Researcher: The target is N-(5'-phosphoribosyl)anthranilate isomerase from Eubacteriales: MSLIEINKDAKTKVKICGLTSIKDVSLVIREKADYAGMVMFFEKSKRNIFKDKARTLIKPLKEAGINTVAVVVSPSQEQVEIIEEVGFDYIQIHGDLDKELLENIRLPIIRALNLKVADEKIVKEVQELENEDKIFAILFDAGIPGSGKTFDWNSLKKMDIKRKKVFLAGGLNKDNVALAIKTLNPDVVDVSSGVEFDDASIVGKCEEKLVAFIENARKVR

The starting design is a 64-residue minibinder: MSEESKFEKKIDSVVDKIFEALEKSGNQEAAEKFDEIMEPFYKSADLSSIDLDDLEDLAKELGV

The predicted pose of the binder on its target:
């Protein structure tokens, strides 16, 4: 048990993404994550049972007061309708999001921006998102702070995001999450593969890594 | 591997097989029975609250 219990005032929240099983769900609830994400339609839309599995997995999460997030890439109107029917709290959208689709989405949106391939238009895109009421948060899929990537942390600080929550994702793990928080002070840190098993034959979230990740994130304040 | 870890892994595996079978069949009666078996877990988030024998019986009924 950690000797440090982080006061919740002003502390960065934690999102665990890519849940696939009731074991993952049980672990995330026990460790009191703030957000839980599930990637939908990744298996190319053969998934009536995927809808039913998602419906099953979100029930205990919502009962525990954890925010449920459907994560999609360039979704169709039909896929959005399925997500809204399932009962997720948020929709996280990577890739394309055109204006017509945006107008029809009813869930609050976490808009993901991929900084690894970003160009100079990203500043304008962030400004537009700041003014869009349907956008709840901007998620930056970035690298480790100070890595020398094309889009560095100074560029993120310059964006002056005041109206939307900021989610930081991309390559986070138990060893770098504290530095990421100290450097950028995001509202939420988001992790997926960084808390999974090194052995690719083992599916799901690794308890040791997930506990350490959450501990290290919460220590920073 | 502890007995608790073996139990959790087995529960996960059986649940996944039931999801696959329900996807193929669309069997509404089996889906309702599955939800009944899972209800304690929905409330507690404790994997040990699930009756593994009931799950395995349902999986067998579904041919998995």
């Amino acid at each position: 048990m950690s000797l440090i219990e982080i006061n919740k005032d002003a502390k960065t929240k934690v999102k665990i993404c890519g849940l696939t099983s009731i074991k993952d769900v049980s672990l995330v609830i026990r460790e009191k994550a703030d957000y839980a994400g599930m990637v939908m339609f990744f298996e190319k839309s053969k998934r009536n049972i995927f809808k039913d599995k998602a419906r099953t997995l979100i029930k205990p999460l919502k009962e525990a007061g954890i925010n449920t997030v459907a994560v999609v890439v360039s979704p169709s109107q039909e896929q959005v309708e399925i997500i809204e029917e399932v009962g997720f709290d948020y929709i996280q959208i990577h890739g394309d999001l055109d204006k017509e689709l945006l107008e029809n989405i009813r869930l609050p949106i976490i808009r993901a921006l991929n900084l690894k391939v970003a160009d100079e238009k990203i500043v304008k895109e962030v400004q537009e998102l700041e003014n869009e009421d349907k956008i709840f948060a901007i998620l930056f899929d970035a690298g480790i702070p100070g890595s020398g990537k094309t889009f560095d942390w100074n560029s993120l600080k310059k964006m002056d995001i005041k109206r939307k929550k900021v989610f930081l994702a991309g390559g986070l793990n138990k060893d770098n999450v504290a530095l990421a928080i100290k450097t950028l002070n995001p509202d939420v840190v988001d992790v997926s593969s960084g808390v999974e098993f090194d052995d690719a034959s083992i599916v799901g979230k690794c308890e040791e890594k997930l506990v350490a990740f959450i501990e290290n994130a919460r220590k920073v304040r | 591997m502890s007995e608790e870890s073996k139990f959790e892994k087995k529960i996960d595996s059986v649940v996944d097989k039931i999801f696959e079978a329900l996807e193929k069949s669309g069997n509404q009666e089996a889906a309702e029975k599955f939800d009944e078996i899972m209800e304690p877990f929905y409330k507690s988030a404790d994997l040990s609250s699930i009756d593994l024998d009931d799950l395995e019986d349902l999986a067998k009924e579904l041919g998995v």

Where do they meet?

Modeller: On a mostly helical patch of the target. Binder F19, M38, F41, Y42 and L47 cover a surface that includes target I22, T56 and P60, while binder D16 and D35 form salt bridges with target K53 and K59. All structures and binding outcomes here are predictions, with no experiment behind them.

Researcher: What does the first step, E23K with L47A, do?

Modeller: It is predicted to weaken binding greatly. Binder E23, in helix 1, originally rests against target I49, and loop residue L47 against target I22 and K23. The variant has no reliable placement, so either the charge reversal or the lost leucine bulk could be responsible.

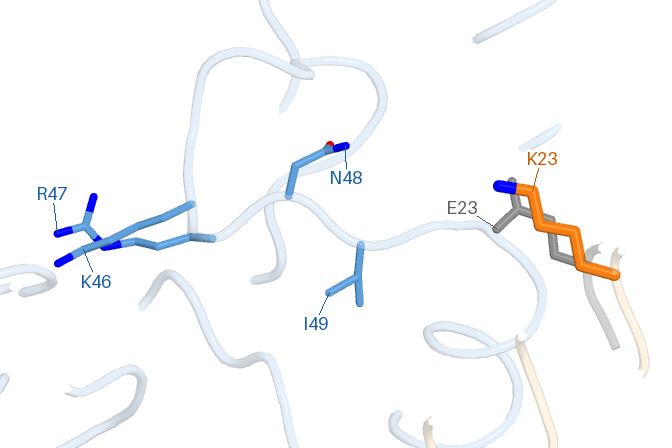
E23K near target K46, R47, N48 and I49, with the old side chain gray, the new one orange and target residues blue. Each close-up shows one of several predicted models, with close polar atoms joined by dashes; the text counts only contacts that most of the models share.

Researcher: And E23V with K43H?

Modeller: Computed binding goes down sharply. Binder K43, in helix 2, only grazes target E63 beforehand. Valine suits helices poorly and may unsettle helix 1, but there is no dependable complex to check that against.

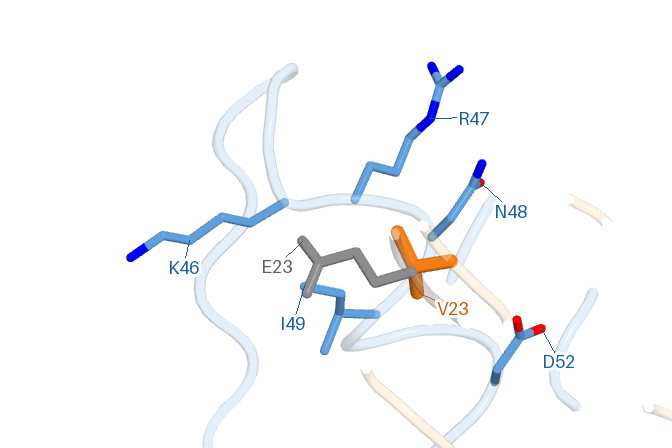
E23V beside target K46, R47, N48, I49 and D52.

Researcher: What about D16K with Y42W?

Modeller: That pair is far inferior by the score and cannot be placed with confidence. Lysine would face target K53 with a like charge, replacing a salt bridge. Tryptophan may be too bulky where binder Y42 lies across target T56, K59 and P60.

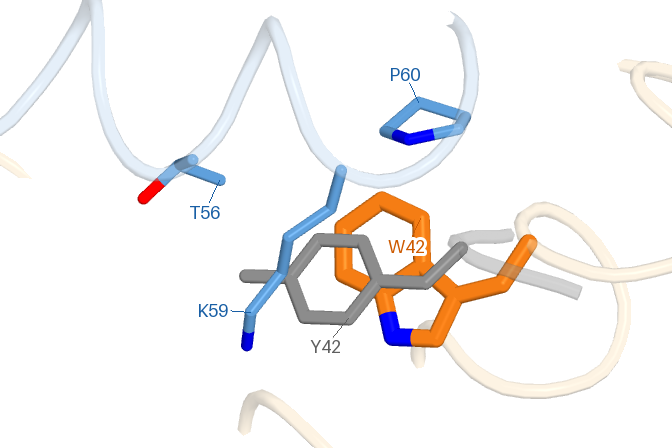
Y42W with target T56, K59 and P60.

Researcher: How does D12N with D35E fare?

Modeller: It is predicted to improve binding and becomes the parent sequence. Binder D12, in helix 1, hardly reaches the target, whereas asparagine hydrogen-bonds to target S21 and the backbone of K23, and leans against that lysine. Its amide can donate hydrogen bonds as well as accept them, which may help. Binder E35 keeps the bridge to target K59, and neither mutation can be credited alone.

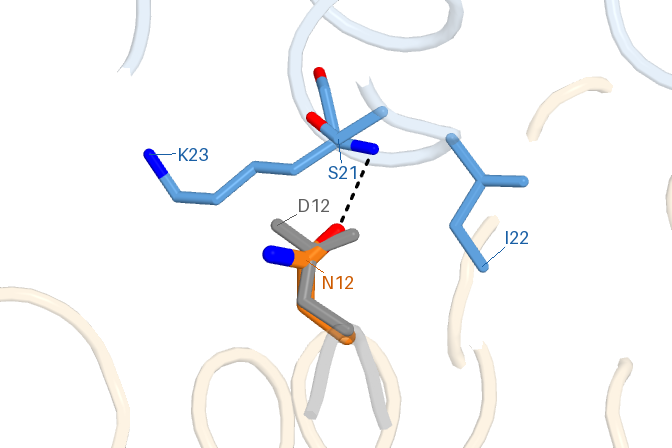
D12N with target S21, I22 and K23.

Researcher: What comes of F41H with K43E?

Modeller: They are predicted to impair binding severely, leaving no trustworthy arrangement. Binder F41, in helix 2, normally sits against target I22, S26 and P60. A smaller, more polar histidine probably covers that patch poorly, though the charge reversal near target E63 could also contribute.

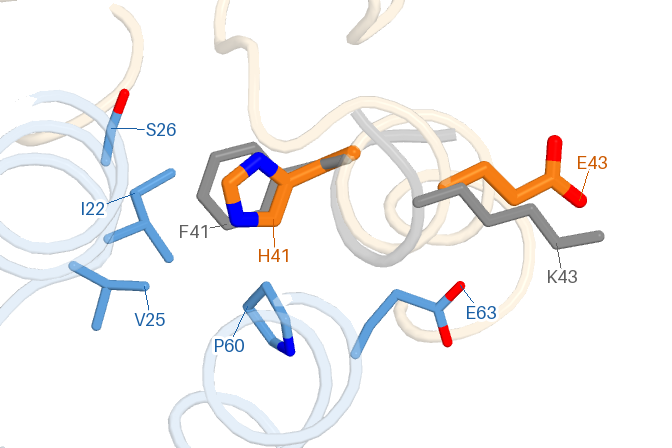
F41H and K43E laid onto the earlier design's pose, near target I22, V25, S26, P60 and E63.

Researcher: And I11L with N12L?

Modeller: Computed binding goes up, and both join the parent sequence. Binder L11 settles against target I22, which isoleucine only brushes. Binder L12 gives up asparagine's hydrogen bonds and lies against target I22 and K23, suggesting that nonpolar cover suits the isoleucine and the lysine's hydrocarbon stem. Elsewhere, binder E8 gains a salt bridge to target K23 and binder F34 gains contact with target T56, while binder V15 leaves target I22.

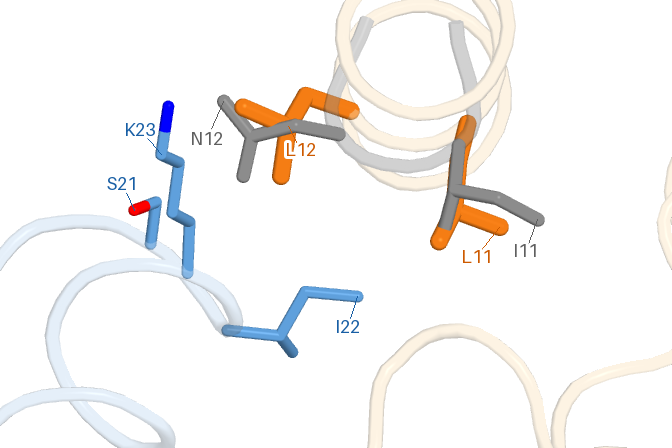
N12L and I11L with target S21, I22 and K23.

Researcher: What does L12N with Y42F do?

Modeller: It is predicted to diminish binding greatly. Binder N12 now only skims target S21, I22 and K23, without its earlier hydrogen bonds, although binder V15 returns to target I22. Binder F42 keeps tyrosine's neighbours. Lost leucine packing is a plausible cause, but the missing hydroxyl may matter too.

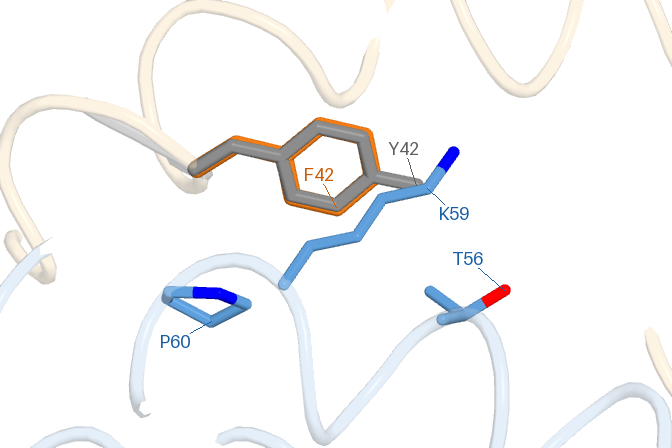
Y42F with target T56, K59 and P60.

Researcher: How about F34L with E35D?

Modeller: This step is superior by the score, and both helix 2 mutations carry forward. Binder L34 has less contact with target T56 than phenylalanine does, and D35 retains the bridge to target K59. Binder F41 additionally reaches target V25. Smaller side chains might let the helix seat differently, but the local contacts offer no clear explanation.

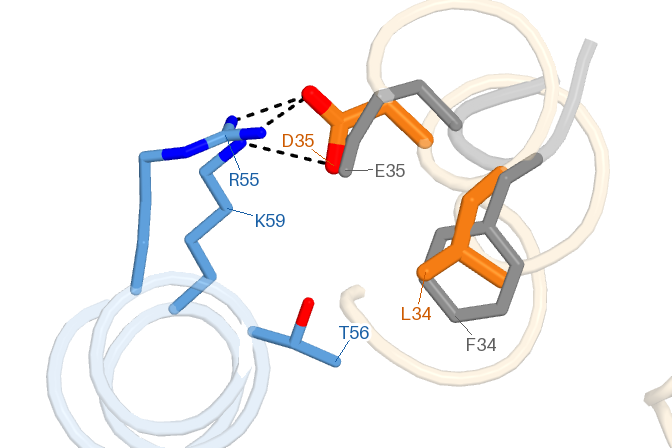
E35D and F34L near target R55, T56 and K59.

Researcher: And L12N with D35E?

Modeller: Computed binding goes down steeply. Binder N12 again makes only glancing contact where leucine covers target I22 and K23. The bridge to target K59 survives and binder L47 gains target S26, but binder M38 loses target I22. Thinner cover over that isoleucine may be the cost.

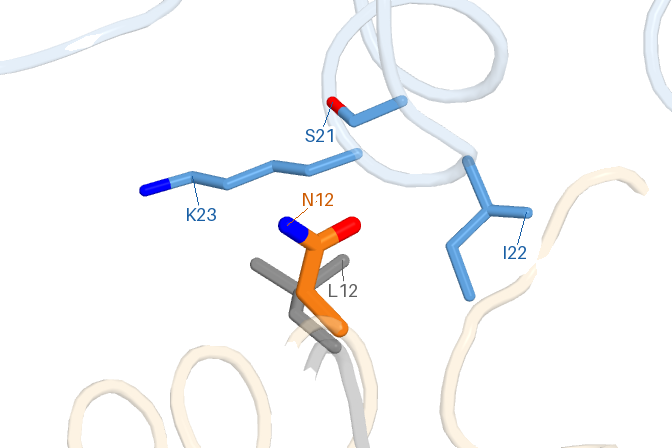
L12N with target S21, I22 and K23.

Researcher: What happens with L11I and E23K?

Modeller: They are predicted to weaken binding substantially, and the binder sits differently. Its residue 11 loses target I22 and finds no lasting partner. Its residue 23, previously just grazing target D52, now meets target A64 and hydrogen-bonds to the backbone of target E63. Those new contacts apparently do not make up for the rearrangement.

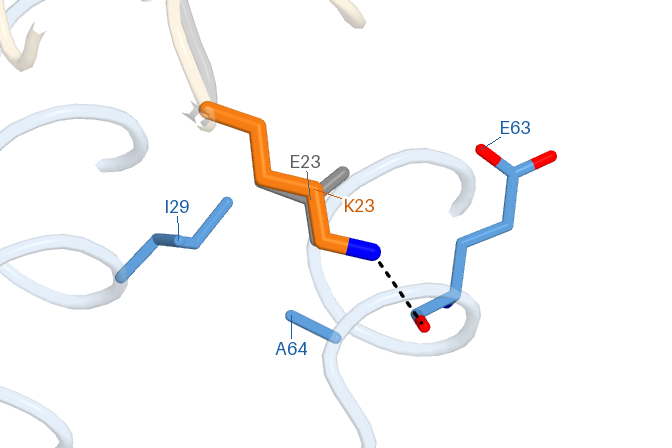
E23K with the old binder laid onto the new pose, near target I29, E63 and A64.

Researcher: What about F19D with D35A?

Modeller: By the score, that variant is far inferior, and its placement is uncertain. In the parent sequence, F19 in helix 1 spans target D52, K53 and T56. Aspartate would replace that broad ring with a negative charge beside target D52, while alanine cannot bridge to target K59. Either could hurt.

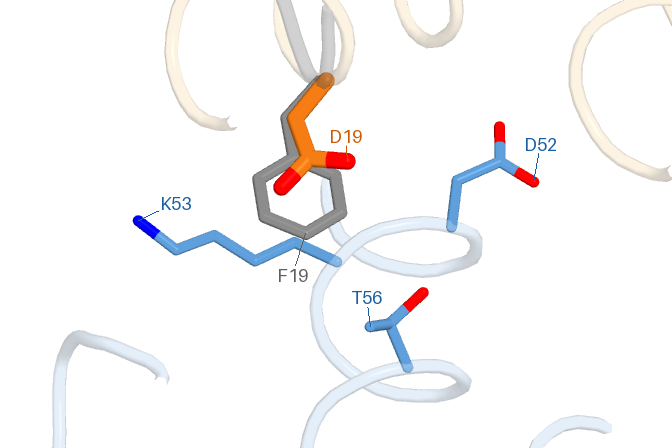
F19D laid onto the earlier design's pose, with target D52, K53 and T56.

Researcher: And E23K with D35E?

Modeller: The pair is predicted to impair binding heavily. Binder K23 lies against target F50, binder E35 holds the bridge to target K59, and binder L47 gains target S26. These contacts do not explain the drop.

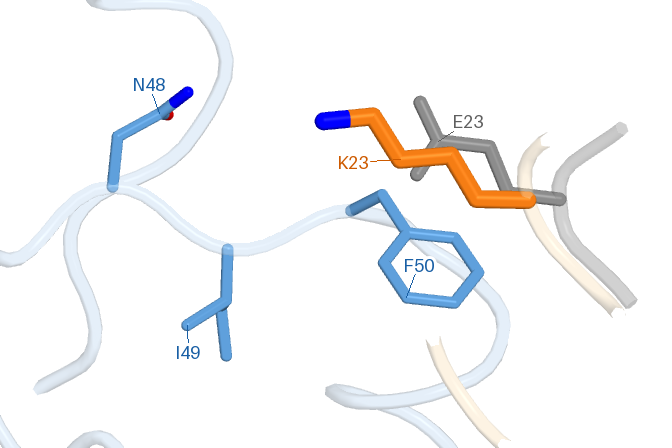
E23K beside target N48, I49 and F50.

Researcher: How does L22I with D35E fare?

Modeller: Computed binding goes down, though less drastically. Binder residue 22, in helix 1, touches target D52 either way, and binder E35 adds packing against target K59 to its salt bridge. Isoleucine's branching near the backbone or glutamate's flexibility might carry a cost that the contacts do not reveal.

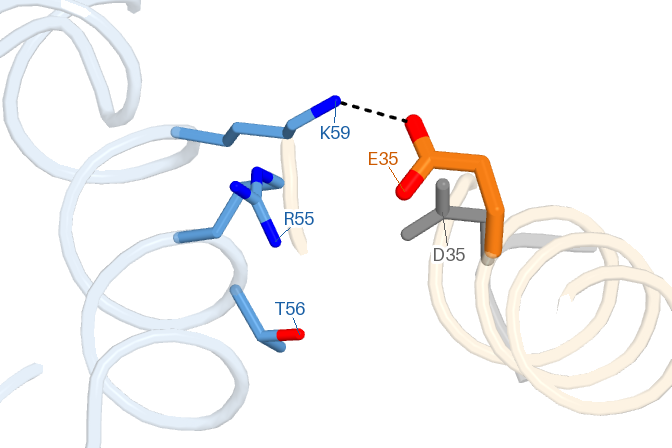
D35E with target R55, T56 and K59.

Researcher: What does E23D with F41H do?

Modeller: It is predicted to diminish binding sharply. Binder D23 meets target F50, but binder H41 keeps only target P60, losing I22, V25 and S26. Binder L11 also loses target I22, binder L47 loses target K23, and the backbone hydrogen bond from binder A45 to target S26 disappears. Phenylalanine may therefore help seat this whole region, though its role is not isolated.

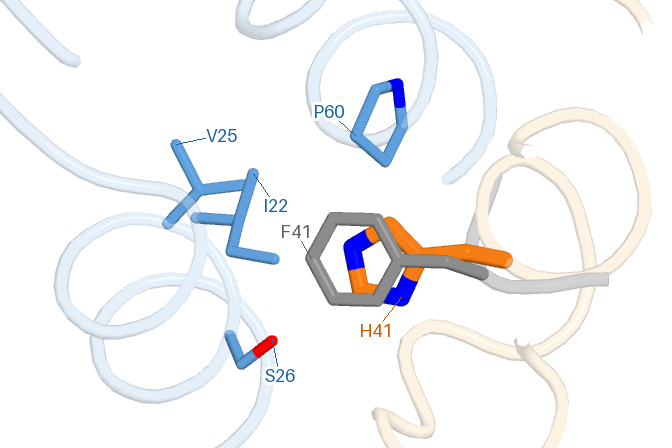
F41H with target I22, V25, S26 and P60.

Researcher: And F41G with D46Q?

Modeller: The result is far inferior by the score, with no convincing docked arrangement. Binder D46, in the loop, has no persistent target partner to lose. Glycine seems the likelier cause, since it removes the F41 ring and tends to destabilize helices.

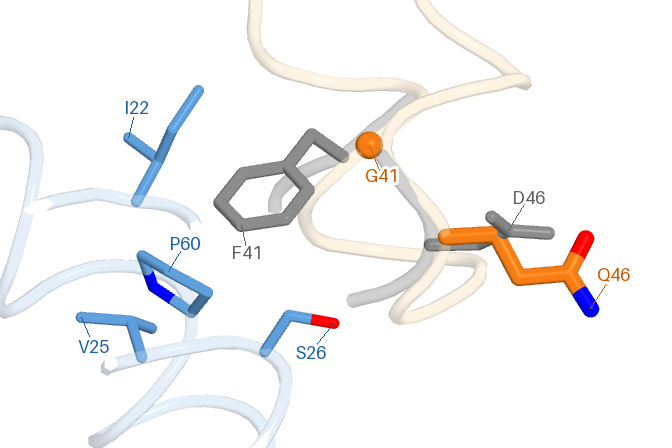
F41G and D46Q laid onto the earlier design's pose, near target I22, V25, S26 and P60.

Researcher: Which design is best overall?

Modeller: The parent sequence from step eight, with net mutations I11L, D12L and F34L. It is far superior to the start by the score, and its predicted interface is confident: MSEESKFEKKLLSVVDKIFEALEKSGNQEAAEKLDEIMEPFYKSADLSSIDLDDLEDLAKELGV

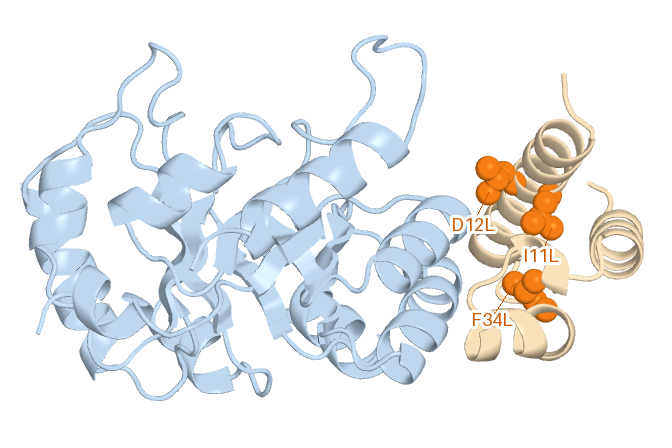
The whole final complex, with the target pale blue, the binder pale orange and side chains that differ from the start as orange spheres.

Researcher: So what does this target want from a binder?

Modeller: The predictions favor nonpolar cover around target I22, supplied by binder L11, L12, M38, F41 and L47, with the backbone of binder A45 hydrogen-bonding to target S26. They favor aromatic rings at binder F19, F41 and Y42, spread over the surface around target T56 and P60. Acidic binder E8, D16 and D35 complement target K23, K53 and K59, respectively.

Because the mutations come in pairs, individual preferences remain inferences. The predictions argue for keeping binder L22, E23 and Y42, and against small or polar replacements at binder 19 and 41, trimming L47, or putting a positive charge opposite target K53.